Our target is the Apea-like HEPN domain-containing protein from Lactobacillus.

Target sequence: MQAHSFSYDYNDVQSELLSVINNWVSSSKELQLLVDDYLLTVNYRSVIENDLVNYTQGIESYFRNERLTLRDKINKFIEELPESYRELLSEHVGNTDDWIGKLVSTRVFLTHGDRENMAVSNPYKLVQMTKIFGFMVRIFILQKLGITIDKPKILNKFKNVLTTHYY

Starting minibinder: MDARIIYLLRFLHELRRSRGRKWDRFLDIARRHSASGSASDAIAEIRELLKDDEELYRLFMRALSA

Modelled complex:
């Protein structure tokens, strides 16, 4: 979108505005920590690897009161997404458990600076994984704020993210 | 997902973090209009609240315009 957007859609935004505000005000500290970590990926230009680390840190913060591994926290996060999103993910990545394992392994090696031993070391595959996961984090946040995410328009955007290949 | 929700989250984050008295007044506006259901009245009051804080005003208006 260009910097010159002057149009307002008062019906769509206004109908959701008070609901989102109230849901944010009443939201848990854990959701607010997740949003803070997510906003780092939006507010600051950084390399894609940092985005993956920030997304996973947000998930760890969200489930900080749970006695779970990072892998289990990500699995629980995915289970809390609507079925339509989970089905699309599995159709495109195959075994979701294997995909989570690769994501966790990659994040661990990124934090230790050992990029050569990452499970997803191909830079184009890493971008794809990170964009997919980031979209899912965004959807999770929107759902928790009471925004309707089960819409064909949003589902189609997720399909596009899933099918985008980086060469 | 448009940028509008992100701008709204940034707006809420900054208002809560850095604008104590305005945060309390914002909450009052939201609560009063939640019961009435008049989003346009709430938005008008919020714009008036923010008119002397250009940074927050821009964030809020970008959330509306996406």
């Amino acid at each position: 979108m260009q910097a010159h957007s002057f149009s307002y859609d008062y019906n769509d935004v206004q109908s959701e505005l008070l609901s989102v505000i109230n849901n944010w005000v009443s939201s848990s500290k854990e959701l607010q920590l997740l949003v803070d970590d997510y906003l780092l990926t939006v507010n600051y230009r950084s390399v894609i690897e940092n985005d993956l680390v920030n997304y996973t840190q947000g998930i760890e913060s969200y489930f900080r009161n749970e006695r779970l591994t990072l892998r289990d926290k990500i699995n629980k996060f995915i289970e809390e997404l609507p079925e339509s999103y989970r089905e699309l993910l599995s159709e495109h990545v195959g075994n979701t458990d294997d995909w989570i394992g690769k994501l966790v392994s990659t994040r661990v090696f990124l934090t230790h600076g050992d990029r050569e031993n990452m499970a997803v070391s191909n830079p184009y595959k890493l971008v794809q994984m990170t964009k997919i996961f980031g979209f899912m984090v965004r959807i999770f946040i929107l759902q928790k704020l009471g925004i309707t995410i089960d819409k064909p328009k949003i589902l189609n955007k997720f399909k596009n993210v899933l099918t985008t290949h980086y060469y | 997902m448009d940028a509008r929700i992100i701008y709204l989250l940034r707006f809420l984050h900054e208002l809560r973090r850095s604008r104590g008295r305005k945060w309390d007044r914002f909450l009052d506006i939201a609560r009063r209009h939640s019961a009435s259901g008049s989003a346009s009245d709430a938005i008008a009051e919020i714009r008036e609240l923010l008119k002397d804080d250009e940074e927050l005003y821009r964030l809020f208006m970008r959330a509306l315009s996406a």

Every structure and outcome here comes from a computational prediction, with no assay behind it.

We begin with Ser40→Ala in the binder's third helix, where the serine only grazes target Gln14. Effect on affinity: none expected. Alanine makes the same glancing contact, so the hydroxyl probably contributes little. The starting design remains the parent, our best design so far.

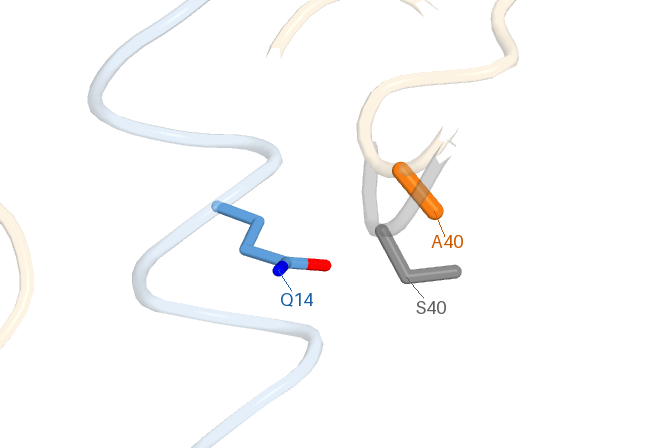
Ser40→Ala beside target Gln14, with the old side chain in gray, the new one in orange and the target in blue. Only one of the repeated predictions is pictured each time, with dashes for its possible hydrogen bonds; only those that persist from model to model count as bonds in the text.

Next come Leu12→Val and Arg16→Pro in the first helix. The leucine rests against target Trp24, and the arginine hydrogen-bonds to target Gln32. These mutations may leave the binder less potent than the parent in the prediction, so we drop them. The model finds no reliable placement for this variant. Proline disrupts helices and valine has less reach, so either could be responsible.

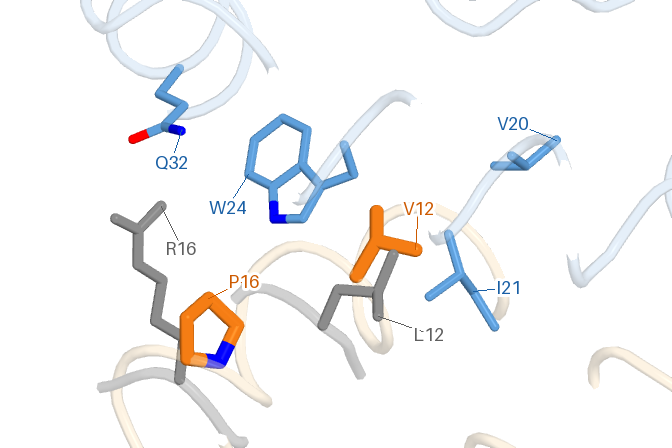
Leu12→Val and Arg16→Pro with target Val20, Ile21, Trp24 and Gln32.

Now take Asp2→Glu with His33→Tyr. The aspartate, in the first helix, has a backbone hydrogen bond with target Arg138, while the histidine, in the second, brushes target Leu18. Predicted binding is improved, and this becomes the parent. Glutamate forms a salt bridge with target Lys157, tyrosine settles against Leu18, and binder Ile43 also gains Leu18. Longer reach and better hydrophobic burial are both plausible, but we cannot divide the credit.

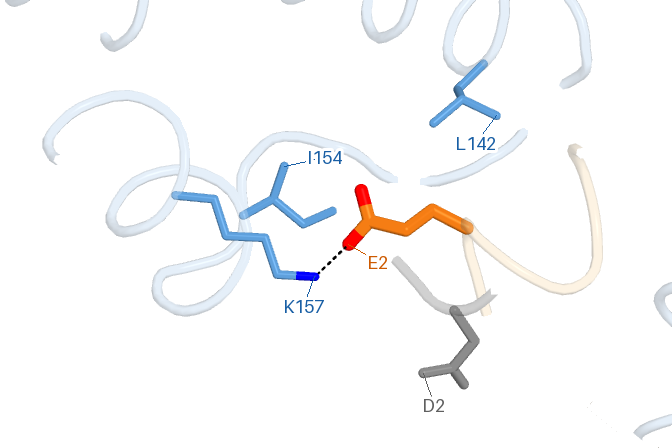
Asp2→Glu with target Leu142, Ile154 and Lys157, the old binder overlaid on the new pose.

Phe26→Tyr and Tyr33→Phe alter second-helix rings that lie against target Ile21 and Leu18, respectively. The expected effect on affinity is detrimental, and the parent stays. Both rings keep their partners, so the contacts do not explain the loss.

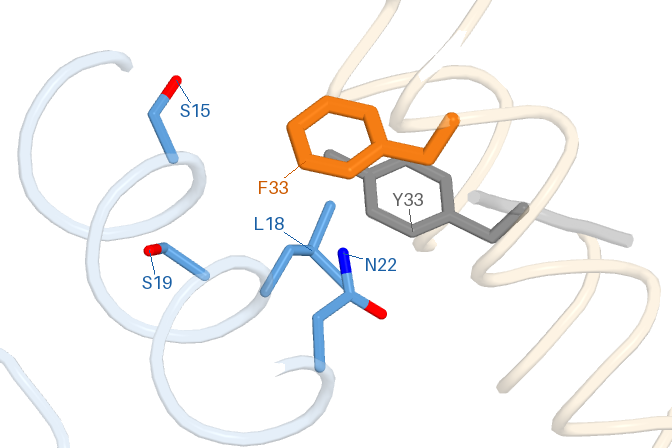
Tyr33→Phe with target Ser15, Leu18, Ser19 and Asn22.

We turn to Leu9→Ile and Ala63→Met. The leucine sits among target Trp24, Val35, Leu39 and Leu145, and the alanine, in the fourth helix, skims target Leu17. The pair is predicted to make the binder less potent, and we discard it. Methionine reaches Leu17, but isoleucine loses Trp24 and Val35, and binder Tyr33, Ala42 and Ile43 release target Leu18. Isoleucine may fit the pocket poorly, or methionine may nudge the helices out of place.

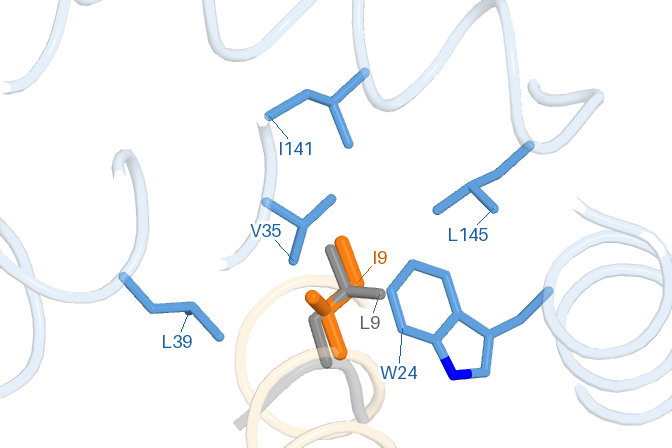
Leu9→Ile with target Trp24, Val35, Leu39, Ile141 and Leu145.

Ser34→Leu replaces a second-helix serine that hydrogen-bonds to target Asn22. Modelled binding is impaired, so we keep the serine. Leucine touches Asn22 but cannot hydrogen-bond through its side chain, which suggests that this amide prefers a polar partner.

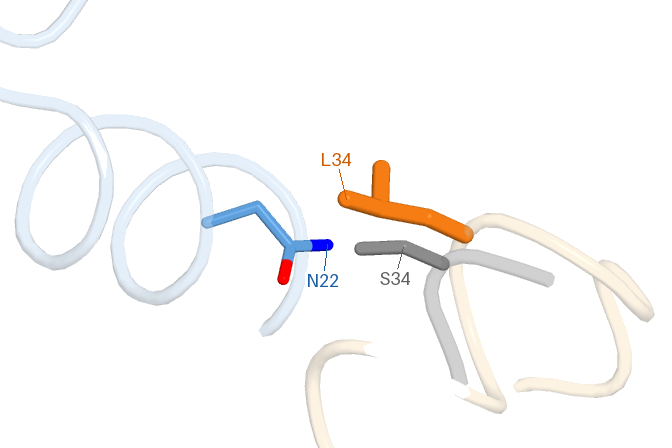
Ser34→Leu beside target Asn22.

One turn earlier is Ala30→Met, where the alanine scarcely reaches target Ile21 and Asn22. The predicted effect on affinity is strongly beneficial, giving us a new parent. Methionine lies across target Leu18 and Ile21, and binder Leu12 gains Ile21 too, although binder Arg4 and Ala42 lose their hold on target Leu17 and Leu18, respectively. The long, flexible side chain probably fills hydrophobic space that alanine leaves empty.

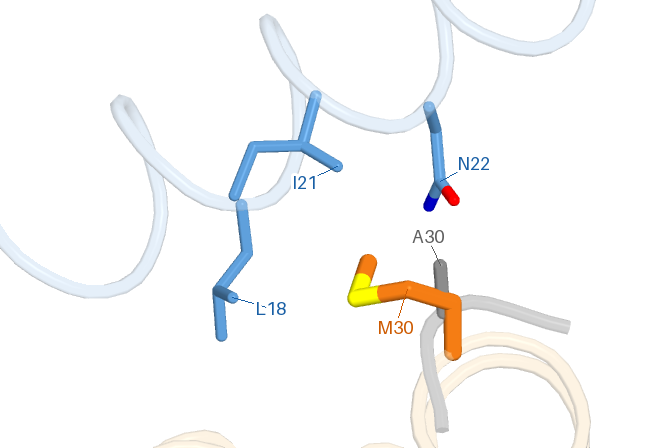
Ala30→Met with target Leu18, Ile21 and Asn22.

Trp23→Leu changes a second-helix residue that leans on target Trp24. We expect this to render the binder less potent, and the tryptophan stays. Leucine still meets Trp24, but binder Arg16 loses its hydrogen bond to target Gln32, and binder Ile43 leaves target Gln14 and Leu18. The large ring may help position the rest of the interface.

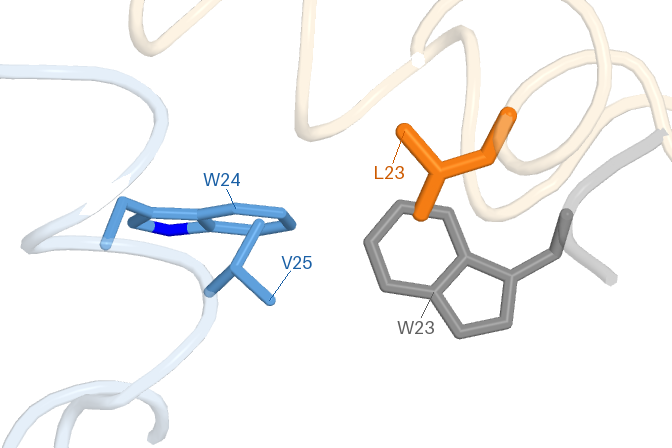
Trp23→Leu with target Trp24 and Val25.

Consider Leu8→Phe with Ile43→Glu. The first-helix leucine covers target Leu17, Val20 and Ile21, and the third-helix isoleucine contacts target Gln14 and Leu18. Computed binding is severely impaired, and neither mutation is kept. Phenylalanine retains the same partners, while glutamate ends up against target Tyr10. A charge beside Leu18 could be costly, as could extra bulk at position 8.

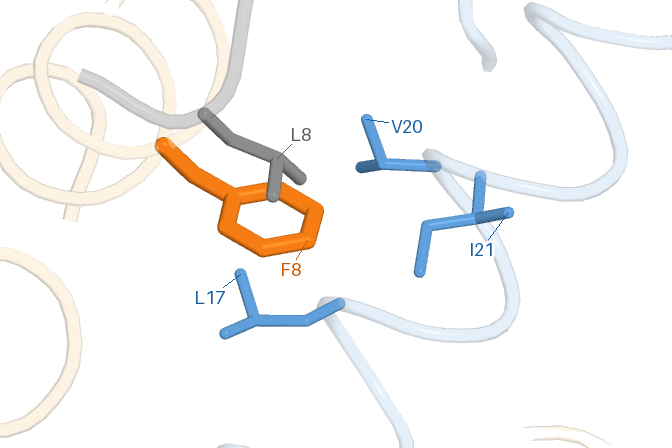
Leu8→Phe with target Leu17, Val20 and Ile21.

Leu8→Asn changes that same leucine alone, over target Leu17, Val20 and Ile21. Expected effect on affinity: strongly detrimental, so the parent stands. The complex no longer has a dependable pose, probably because a polar amide is a poor match for this greasy patch.

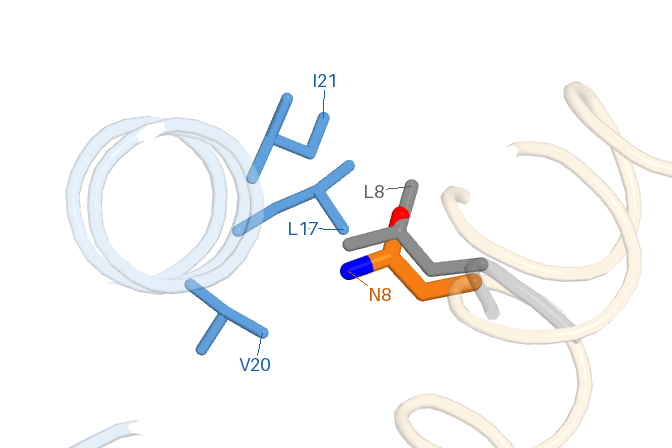
Leu8→Asn with target Leu17, Val20 and Ile21.

With Leu9→Tyr and Arg16→Lys, we revisit the leucine among target Trp24, Val35, Leu39 and Leu145, and the arginine bonded to target Gln32. The model suggests a much less potent binder, which we set aside. Tyrosine loses Leu145, and lysine only brushes Gln32. The pocket may favor leucine's shape, and lysine lacks arginine's broad hydrogen-bonding head, but neither idea is tested alone.

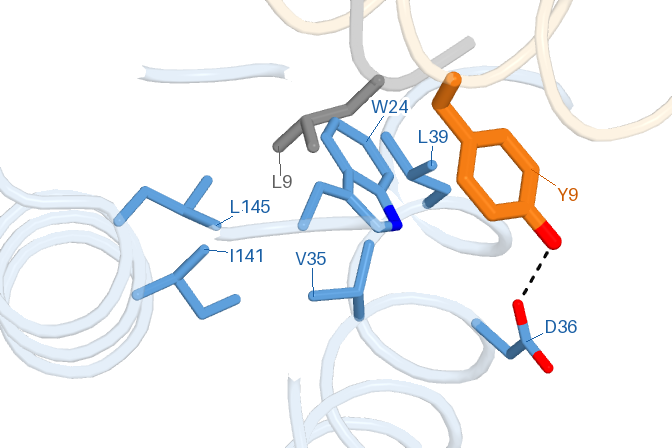
Leu9→Tyr with target Trp24, Val35, Asp36, Leu39, Ile141 and Leu145.

Next are Tyr33→Val and Ser34→His. The tyrosine rests on target Leu18, and in this parent the serine only grazes target Asn22. Predicted binding is greatly impaired, and the parent is unchanged. Valine makes no lasting contact with the target, and histidine gets no better grip on Asn22. Uncovering Leu18 may account for part of the loss.

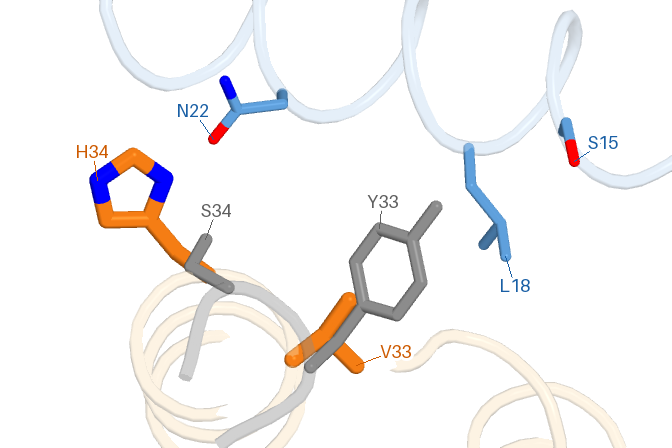
Tyr33→Val and Ser34→His with target Ser15, Leu18 and Asn22.

Arg10→Ser and Tyr33→Trp replace a first-helix arginine that hydrogen-bonds to target Asn43 and, again, the tyrosine on target Leu18. The computed effect on affinity is strongly detrimental, so we drop both. Serine preserves the hydrogen bond, but tryptophan moves to target Gln14, touching and hydrogen-bonding to it, while binder Ile43 loses Gln14 and Leu18. The bigger ring may shift the binder, with the new bonds failing to repay the lost packing.

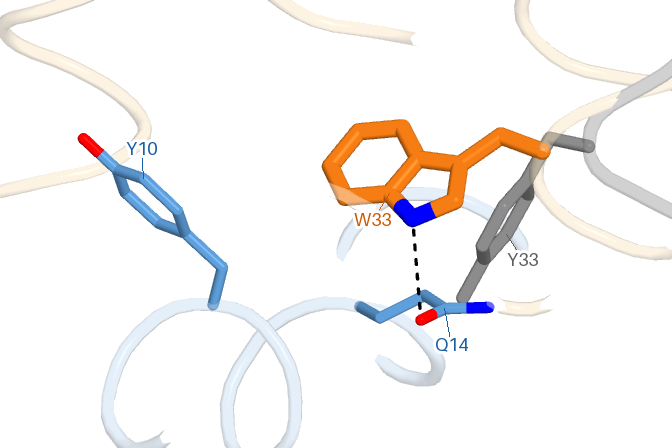
Tyr33→Trp with target Tyr10 and Gln14, the old binder overlaid on the new pose.

Now we have Glu2→Met and Ser34→Asn. The glutamate touches target Leu142 and Ile154 and pairs with target Lys157, while the serine is just within reach of target Asn22. These mutations are predicted to render the binder more potent, and the variant becomes the parent. Methionine gives up the salt bridge and nestles against target Phe135, Leu142 and Lys157, and asparagine hydrogen-bonds to Asn22. Each seems suited to its surroundings, one largely hydrophobic and one polar, though either could drive the gain.

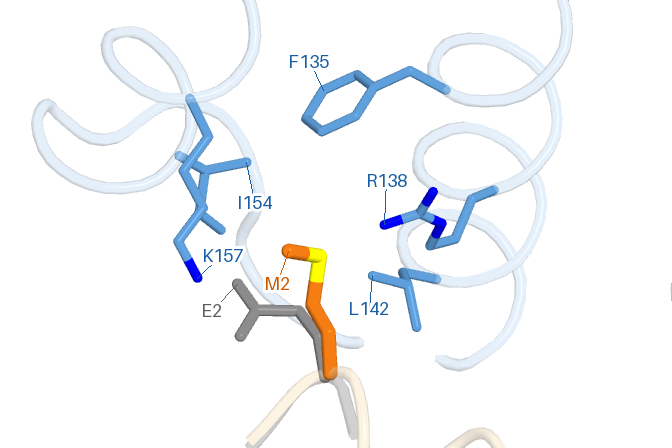
Glu2→Met with target Phe135, Arg138, Leu142, Ile154 and Lys157.

Arg10→Asn comes with Arg17→Gln, both in the first helix. Arg10 touches target Val42 and hydrogen-bonds to target Asn43, whereas Arg17 has no persistent partner on the target. Modelled binding is preserved, and we stay with the parent. Asparagine keeps the hydrogen bond without touching Val42, and glutamine remains unengaged, so neither positive charge appears essential.

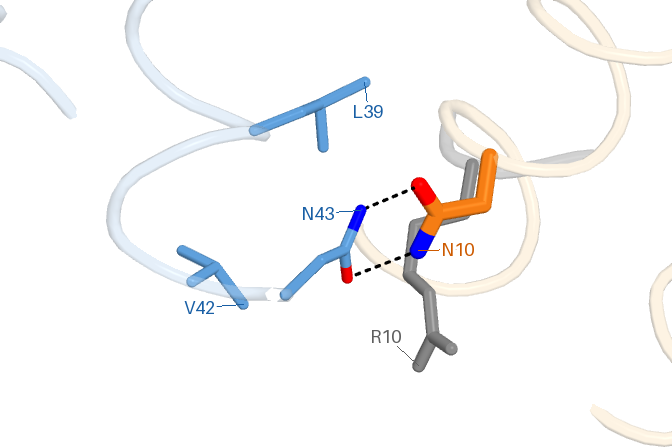
Arg10→Asn with target Leu39, Val42 and Asn43.

In the same helix we have Arg4→Glu and Leu12→Ile. The arginine lies along target Val13 and Leu17, and the leucine against target Ile21 and Trp24. The expected effect on affinity is strongly detrimental, and we keep neither. Glutamate disengages and isoleucine loses Ile21. Binder Leu9 also slips from target Trp24 and Leu145, and binder His13 loses its hydrogen bond to target Asp36. The charge reversal, the altered branching or both may unseat this helix.

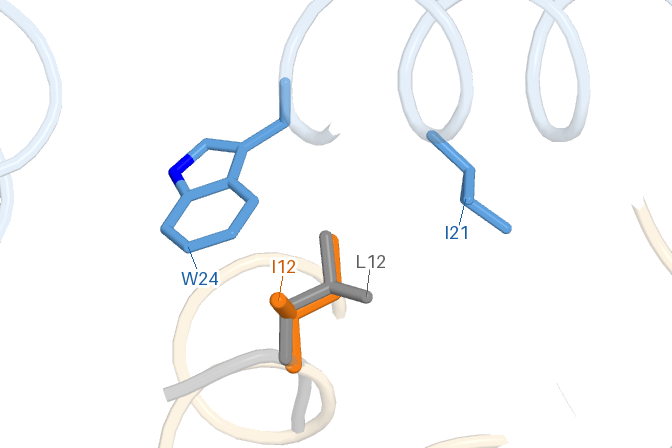
Leu12→Ile with target Ile21 and Trp24.

Our best design overall is therefore the variant that introduced Glu2→Met and Ser34→Asn. Relative to the start it carries Asp2→Met, Ala30→Met, His33→Tyr and Ser34→Asn, and it is predicted to bind far better, with a confidently modelled interface.

Final minibinder: MMARIIYLLRFLHELRRSRGRKWDRFLDIMRRYNASGSASDAIAEIRELLKDDEELYRLFMRALSA

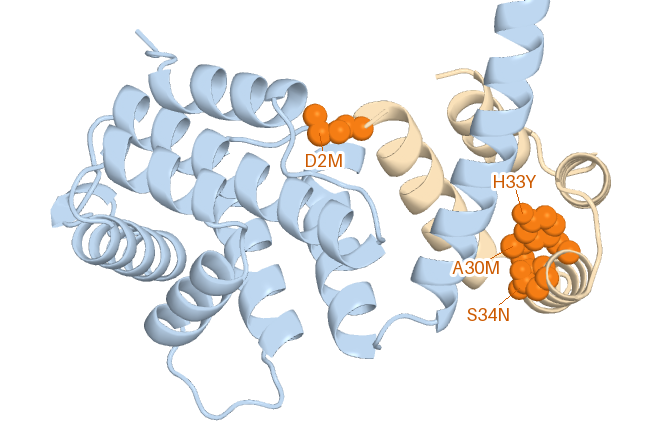
The final complex, with the target in pale blue, the binder in pale orange and the side chains that differ from the start as orange spheres.

So what does this target want? The predictions favor a hydrophobic face on the binder's first helix, with leucines at 8, 9 and 12 covering target Leu17, Val20, Ile21, Trp24, Val35 and Leu39. Beside them, binder Met2 and Ile5 meet the patch around target Leu142. On the second helix they favor a long nonpolar side chain at 30, where methionine gives the clearest single gain, along with tryptophan at 23 and tyrosine at 33. Binder Met30, Tyr33 and Ile43 together cover target Leu18.

Around that core, the modelled interface uses polar partners: binder Asn34 for target Asn22, binder His13 and Arg16 for target Asp36 and Gln32, and a hydrogen-bonding residue at 10 for target Asn43. Binder positions 10, 17 and 40 tolerate some change.

The predictions argue against asparagine at 8 and leucine at 23 or 34. With less certainty, since these mutations come in pairs, they also disfavor reshaping the leucines at 8, 9 and 12, replacing Arg16, Phe26 or Tyr33, and placing an acid at 4 or 43.